The target is an HTH cro/C1-type domain-containing protein from Rhodobacterales.

Target sequence: MKNAETSTNDKYPYAEIGRRLRVLRETTGMNKADYAAICGYNYTRYINWESGHRRMMPDDAIILCEKFGVTLDFIYRGIEAQLPHSLLIAMSSKPRDKATKMSNETPE

Starting minibinder: EEEEESSSARQRRILLRYVRRDIRELKRRSGSGEGLELAREFEEAAERAKDASSLLKLNIRLRRVIEALEEEEQ

Structure prediction before any mutation:
Amino acid sequence: MKNAETSTNDKYPYAEIGRRLRVLRETTGMNKADYAAICGYNYTRYINWESGHRRMMPDDAIILCEKFGVTLDFIYRGIEAQLPHSLLIAMSSKPRDKATKMSNETPE
Amino acid sequence: EEEEESSSARQRRILLRYVRRDIRELKRRSGSGEGLELAREFEEAAERAKDASSLLKLNIRLRRVIEALEEEEQ
């Protein structure tokens, strides 16, 4: 069981951070380009963060904290206990596992 | 001298586009006088918003309303 997880070829070492960034963006209904513009991000840098190819830097993560009321602990560690309740509800309605399942399931 | 048609003005334009689309969708799905009145309140709030941050918060609230209406249809 653990060996199968160890042998997965996850090419995106920051994929968990990227997934949380994607779910947060999806609560706005915006595509990546418009969302990056809203946050003041360079588009190419943002898509690399969302995919998990690169790690978002703390200075850039603080922008999301200011705009959306998220925390650095949420972005980097996935801790949801401190988030505004209305935001938790909005993010919970997004299919986090479905995207991961679709991208990596063999039976597909 | 031009004002800042910088990223701040662009951010507001982008946010207004999304808010206006969602207000139209709210009107279409509600079909009632109360839903139409709510849509007008969102329109007025968007016009009064002084910065992109306020528009973003408005967009988030509006998305929640839309998603709730979509859920009821299914």

All structures and outcomes here are computed by a predictive model, not measured in an assay.

Do p.Gln11Val, p.Tyr18Trp and p.Arg63Ser give the binder better predicted affinity than the template, meaning the best design so far?

Result: No, far poorer predicted affinity. In the template, Gln11 and Tyr18 on the first helix hydrogen-bond to the target's Ala37–Ile38 backbone and Asp34, respectively, while Arg63 on the third helix rests against target Thr28. The model cannot place the mutant reliably, so no single substitution can be blamed.

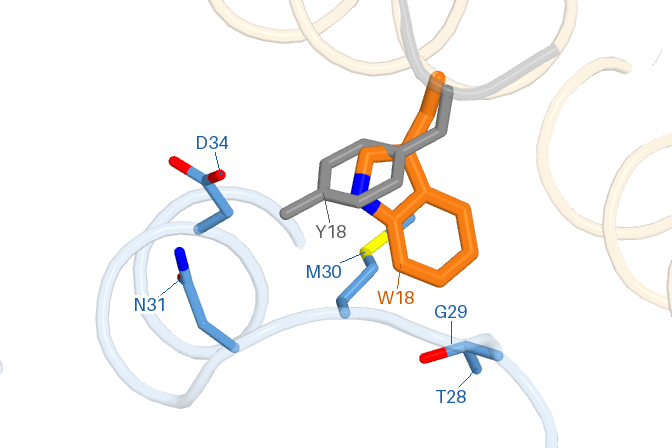
The p.Tyr18Trp substitution on the template's pose near target Met30 and Asp34, with the old side chain gray, the new one orange and target residues blue. These views use one predicted model apiece and draw its polar contacts as dashes; the discussion ignores those that don't recur across predictions.

Do p.Leu56Phe and p.Asn59Phe leave the predicted affinity intact?

Result: No, predicted affinity actually increases. Both sit on the third helix. Phe56 keeps leucine's contacts with target Lys67 and Phe68 and also reaches Ile38. Phe59 trades a hydrogen bond to the target's Thr28 backbone for packing against Thr28 and Met30. Binder Leu15 loses touch with Met30, while Arg63 gains a bond to the target's Thr27 backbone. The rings probably cover this largely nonpolar patch more fully. This mutant becomes the template.

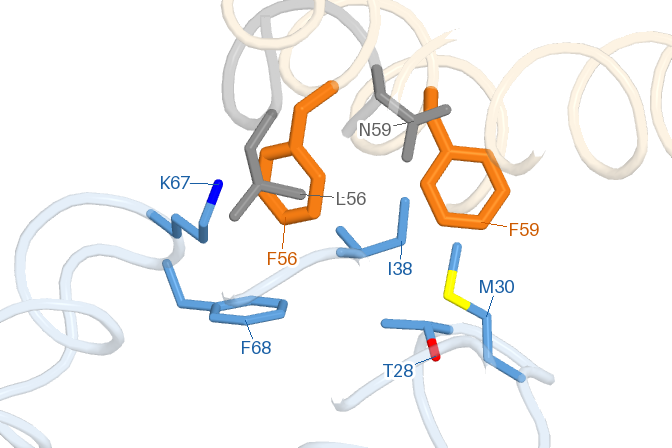
The p.Leu56Phe and p.Asn59Phe substitutions with target Thr28, Met30, Ile38, Lys67 and Phe68.

What do p.Leu15Asp, p.Phe59Trp and p.Arg63Val do to the modelled strength of the complex?

Result: They weaken it greatly. No dependable binding mode emerges. Aspartate puts a charge where Leu15 met target Ile38, tryptophan needs more room by Thr28 and Met30, and valine cannot make arginine's hydrogen bond. Any of these could be responsible.

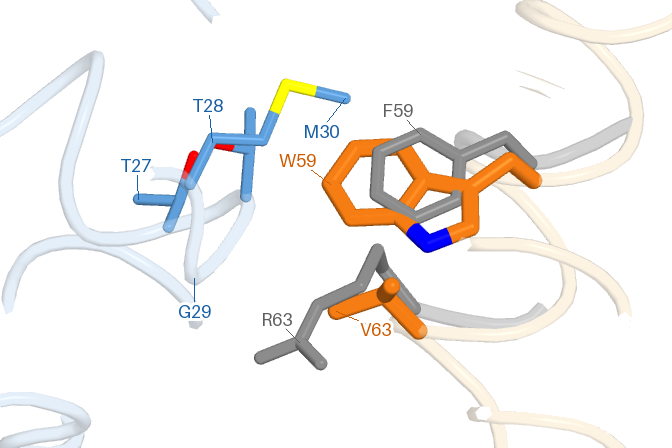
The p.Phe59Trp and p.Arg63Val substitutions on the template's pose, beside target Thr27 through Met30.

Do p.Ile60Val and p.Glu67Ala improve on the template's predicted affinity?

Result: No, predicted affinity is about equal. The shorter Val60 loses target Phe68 and only grazes Lys67, though binder Arg64 picks up a bond to the Phe68 backbone. Ala67 sits against target Ala90 as glutamate did, suggesting that this contact needs no charge.

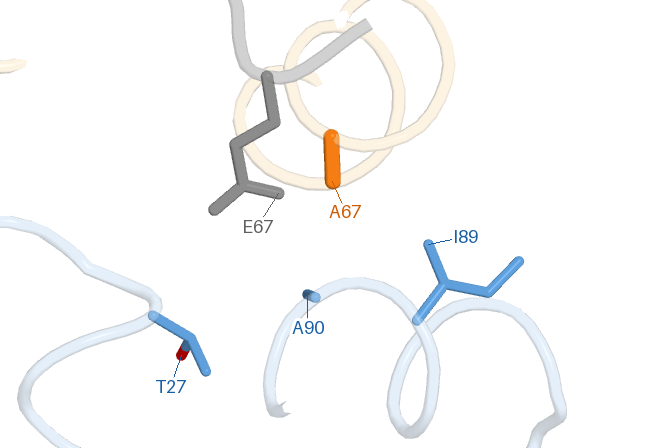
The p.Glu67Ala substitution near target Ile89 and Ala90.

Does the expected affinity survive p.Gln11Glu, p.Arg64Glu and p.Glu67Asp?

Result: Yes, expected affinity is intact. Glu11 swaps its backbone hydrogen bonds for a salt bridge with target Lys67, Glu64 hydrogen-bonds to target Ser86, and Asp67 pairs with target Lys94. These new polar contacts bring no net gain, perhaps because exposed charges are already well served by water. The template stays.

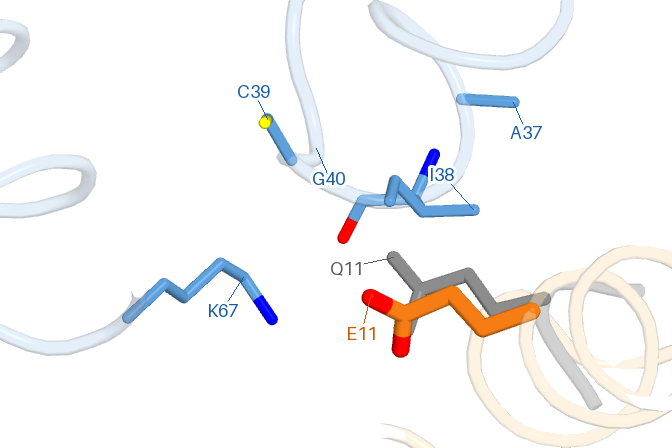
The p.Gln11Glu substitution with target Ala37, Ile38 and Lys67.

How do p.Ile60Leu and p.Arg63Gln affect the predicted strength of the complex?

Result: They are predicted to weaken it. Leu60 still meets target Phe68. Gln63 bonds to the backbone of target Thr27 and Thr28 but no longer packs against Thr28. That lost packing may matter, though the pair cannot be separated.

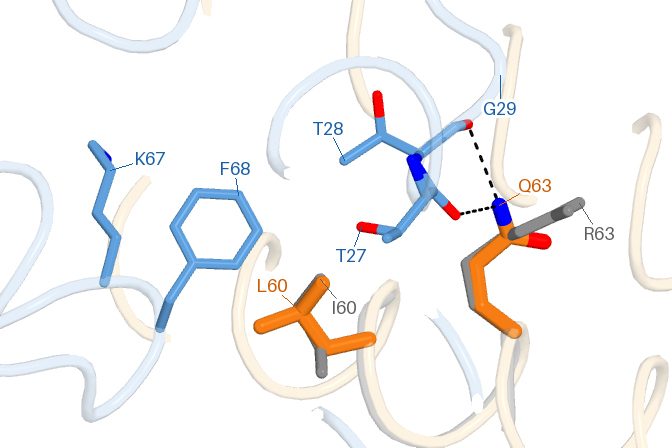
The p.Arg63Gln and p.Ile60Leu substitutions near target Thr27, Thr28 and Phe68, with the template laid onto the mutant's pose.

Do p.Arg17Gln and p.Arg63His give better computed affinity than the template has?

Result: No, about equal computed affinity. Gln17 gives up the salt bridge to target Asp34, and binder Ile60 slips off target Phe68. His63 keeps the packing on target Thr28 but not the bond to Thr27. Neighboring Arg64 now bonds to Thr27, which may compensate.

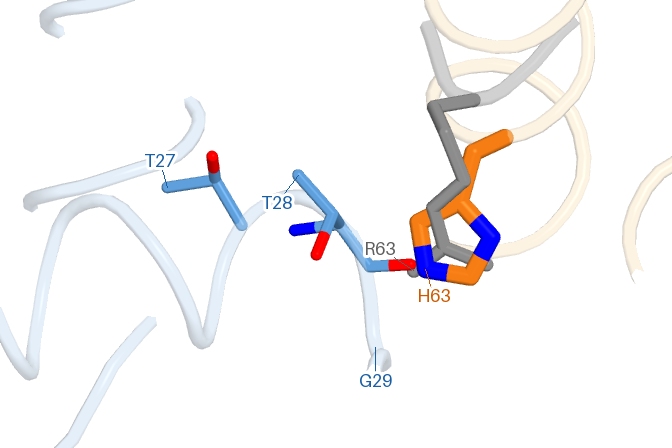
The p.Arg63His substitution beside target Thr27, Thr28 and Gly29.

Do p.Ala68Glu and p.Glu70Arg leave the predicted affinity intact?

Result: Yes, predicted affinity holds. The binder shifts on the target, but neither of these third-helix positions makes a lasting contact before or after.

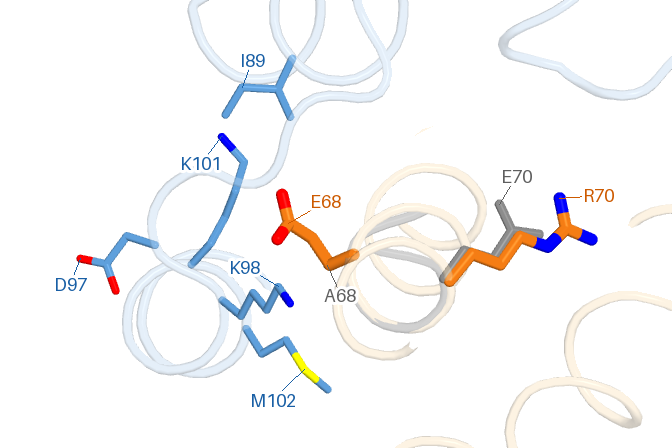
The p.Glu70Arg and p.Ala68Glu substitutions near target Ile89, Asp97 and Lys98, with the template laid onto the mutant's pose.

What do p.Arg17Met, p.Tyr18Arg and p.Gln74Phe do to the modelled strength of the complex?

Result: They weaken it sharply. Met17 drops the salt bridge to target Asp34. Arg18 forms one instead and still touches Met30, while the terminal Phe74 finds no partner. Binder Ile60 also loses target Phe68, and Arg63 its bond to Thr27. A charge pair seems a poor exchange for tyrosine's ring, though the other losses could contribute.

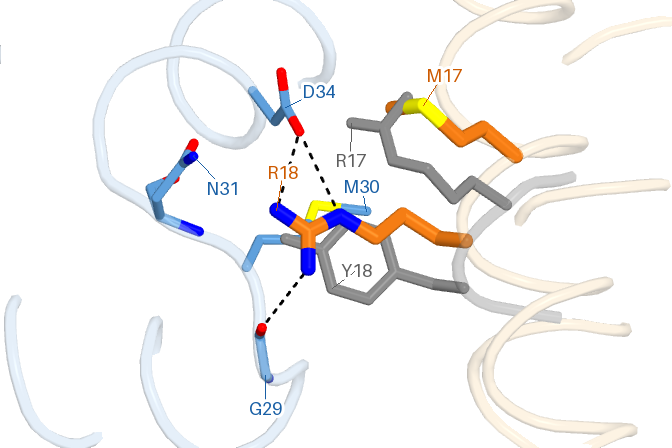
The p.Tyr18Arg and p.Arg17Met substitutions with target Gly29, Met30 and Asp34.

Do p.Arg10Leu, p.Tyr18Lys and p.Phe56Trp raise predicted affinity above the template's?

Result: No, predicted affinity is poorer. Position 10 only brushes target Ala37 either way. Lys18 forms a salt bridge with target Asp34, and Trp56 adds contact with target Thr28 and a bond to the Lys67 backbone. Yet binder Ile60 and Arg63 again lose their holds on Phe68 and Thr27. Local gains may come at the neighbors' expense.

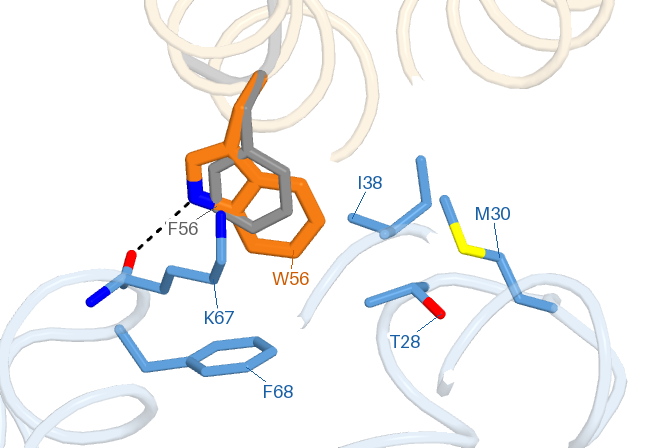
The p.Phe56Trp substitution among target Thr28, Ile38, Lys67 and Phe68.

Is the expected affinity preserved with p.Ile14Phe and p.Glu70Arg?

Result: No, expected affinity drops. On the first helix, Phe14 keeps target Ile38 but moves from Asp34 to Ala37. Arg70 makes no steady contact and was tolerated earlier, so the likelier cause is a ring that fits less well than isoleucine.

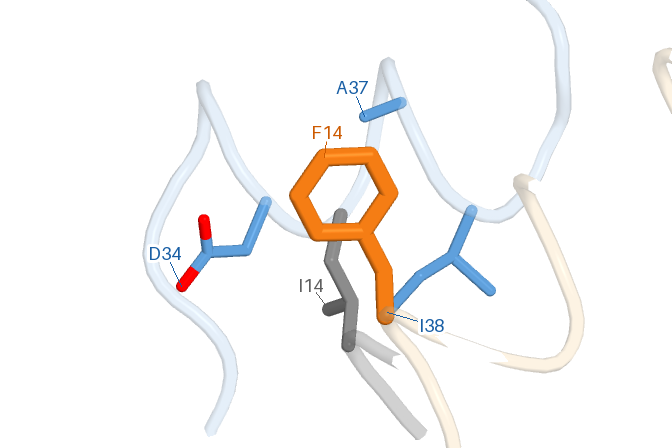
The p.Ile14Phe substitution with target Asp34, Ala37 and Ile38.

What do p.Ile60Trp, p.Glu70Arg and p.Glu73Ala do to the predicted strength of the complex?

Result: They are predicted to strengthen it. Trp60 keeps target Phe68 and extends to Leu87, spanning hydrophobic side chains that isoleucine did not bridge. Arg70 now lies against target Arg96 and forms a salt bridge with Asp97, while Ala73 stays clear of the target. Arg70 brought no gain in earlier mutants, so tryptophan may be what lets it engage, but nothing isolates that effect. All three substitutions pass into the new template.

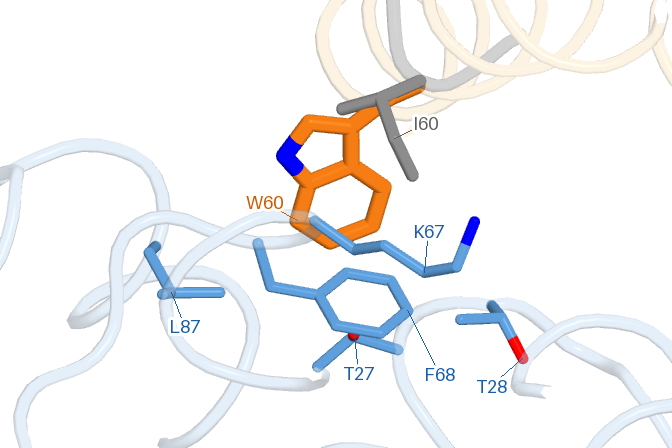
The p.Ile60Trp substitution with target Thr27, Phe68 and Leu87.

Do p.Phe56Gln and p.Phe59Tyr give better predicted affinity than this template?

Result: No, poorer predicted affinity. The binder shifts, and the new side chains hydrogen-bond to the target backbone, Gln56 at Lys67 and Tyr59 at Thr28. Tyr59 keeps its packing, but Gln56 loses Ile38 and Phe68. Polar bonds apparently cannot replace that hydrophobic cover.

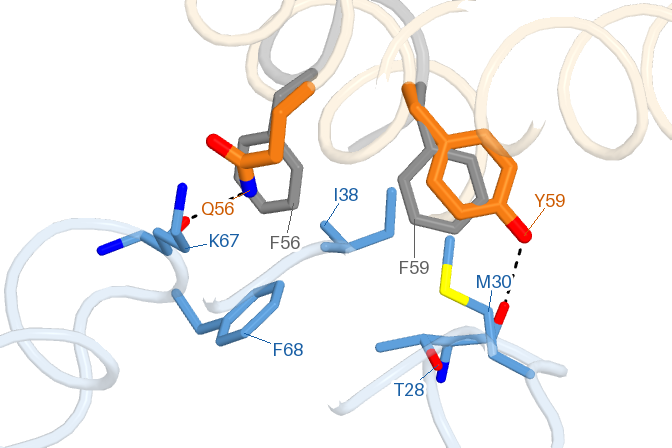
The p.Phe56Gln and p.Phe59Tyr substitutions with target Thr28, Met30, Ile38, Lys67 and Phe68.

Do p.Lys57Arg, p.Arg63Ile and p.Glu71Asp leave the computed affinity intact?

Result: No, computed affinity falls. Position 57 stays off the target, and the shorter Asp71 loosens its contact with target Ile89. Ile63 still meets target Thr28 but loses both the Thr27 backbone bond and the salt bridge Arg63 makes with Asp97 in this template, plausibly the main cost.

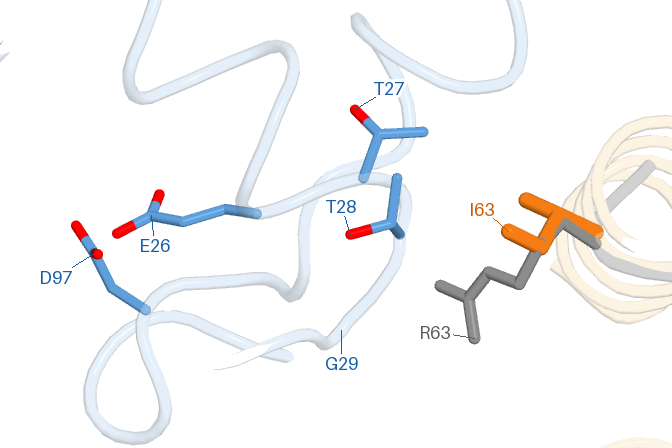
The p.Arg63Ile substitution near target Thr27, Thr28 and Asp97.

How do p.Ser6Arg and p.Lys57Arg change the modelled strength of the complex?

Result: The model shows nothing notable. Neither position 6, in a loop before the first helix, nor position 57 holds on to the target with either side chain.

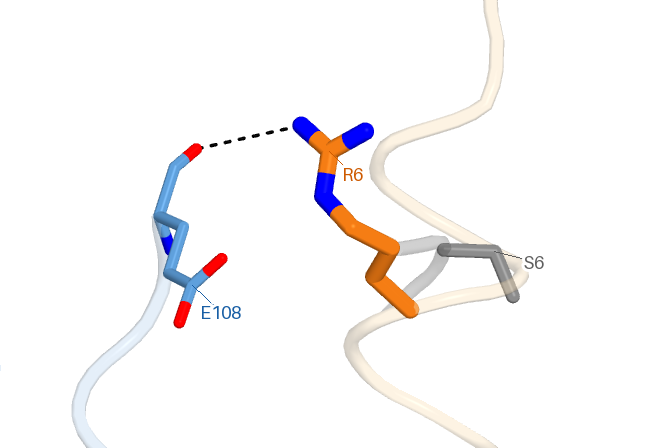
The p.Ser6Arg substitution with target Glu108.

Do p.Lys57Arg and p.Glu67Ala better the template's predicted affinity?

Result: No, predicted affinity is much the same. The binder settles differently and its Trp60 also touches target Thr27. Arg57 remains unengaged, and Ala67 again preserves the contact with target Ala90.

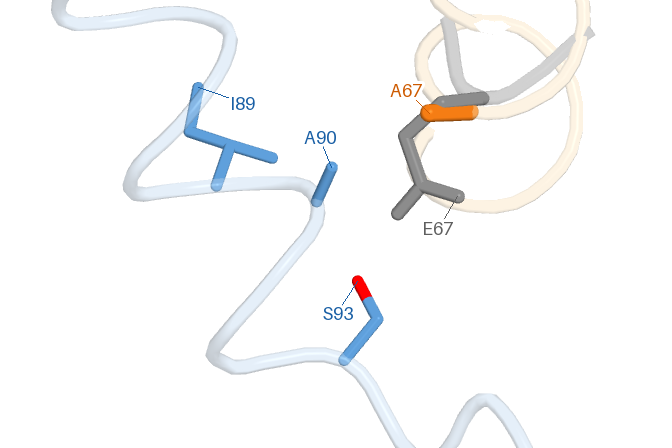
The p.Glu67Ala substitution beside target Ile89, Ala90 and Ser93.

Does the expected affinity withstand p.Ile14Arg, p.Tyr18Met and p.Arg21His?

Result: No, expected affinity drops steeply. The model finds no convincing placement. These substitutions run along the first helix, putting a charge beside target Ile38, removing the hydroxyl that bonds to Asp34, and shortening the side chain that reaches the Thr28–Gly29 backbone. Their separate costs are unknown.

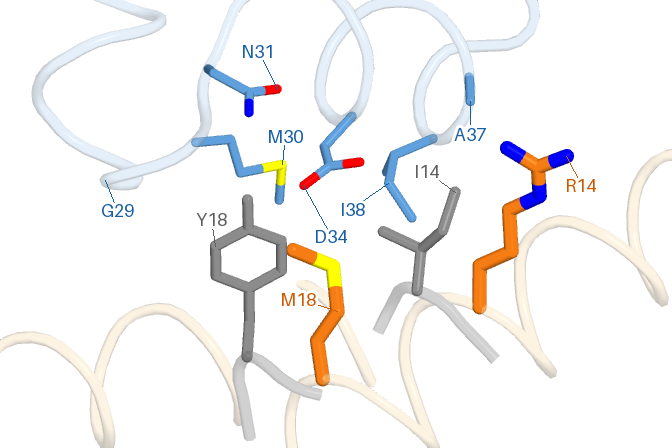
The p.Tyr18Met and p.Ile14Arg substitutions on the template's pose, near target Met30, Asp34 and Ile38.

What do p.Ser7Arg, p.Lys57Arg and p.Glu71Asp do to the predicted strength of the complex?

Result: Nothing notable is predicted. Neither arginine engages the target, and Asp71 only skims target Ile89 and Ser93. Since p.Lys57Arg and p.Glu71Asp are tolerated here, the earlier loss with that pair points to p.Arg63Ile.

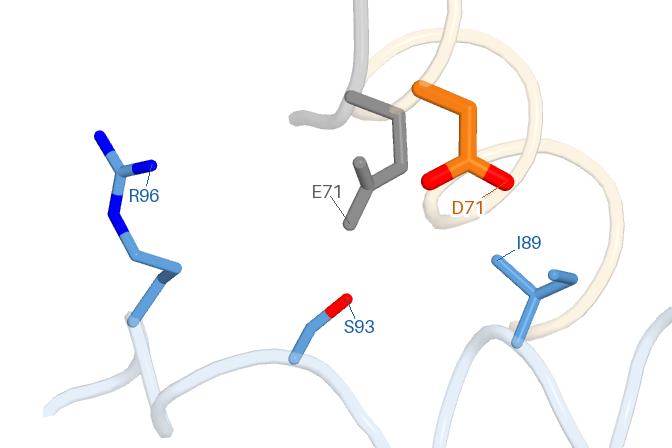
The p.Glu71Asp substitution with target Ile89, Ser93 and Arg96.

The best design overall carries p.Leu56Phe, p.Asn59Phe, p.Ile60Trp, p.Glu70Arg and p.Glu73Ala. It is predicted to bind better than the starting design, with a confidently modelled interface.

Final sequence: EEEEESSSARQRRILLRYVRRDIRELKRRSGSGEGLELAREFEEAAERAKDASSLFKLFWRLRRVIEALREEAQ

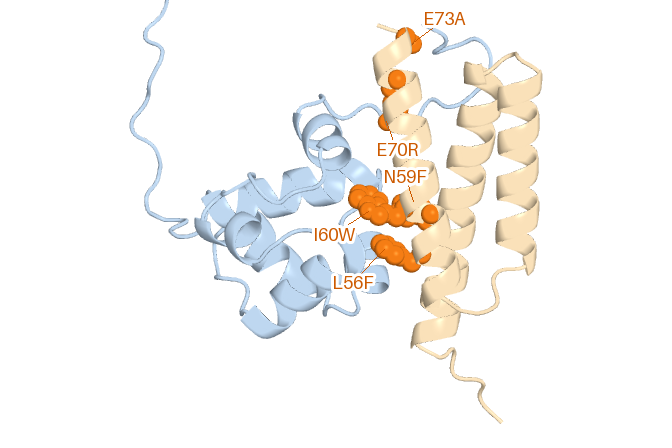
The final complex, with the target pale blue, the binder pale orange and side chains that differ from the start as orange spheres.

The predictions favor aromatic residues on the binder's third helix: Phe56 against target Ile38, Lys67 and Phe68, Phe59 against Thr28 and Met30, and Trp60 across Phe68 and Leu87. Beside them, Arg63 packs on target Thr28 and bonds to the Thr27 backbone, and both it and Arg70 pair with target Asp97. On the first helix, they favor aliphatic Ile14 and Leu15 against target Ile38, and Tyr18 against Met30 and Asp34. Every mutant that alters one of these three fares worse, though always with other substitutions present.

Binder positions 6, 7, 57, 67 and 71 tolerate the changes tried, and extra salt bridges do not guarantee a predicted gain. The predictions argue against charges at 14, 15 or 18, glutamine at 56 and small or aliphatic side chains at 63. Nor is bigger always better, since the mutants with phenylalanine at 14 or tryptophan at 18, 56 or 59 all lose predicted affinity.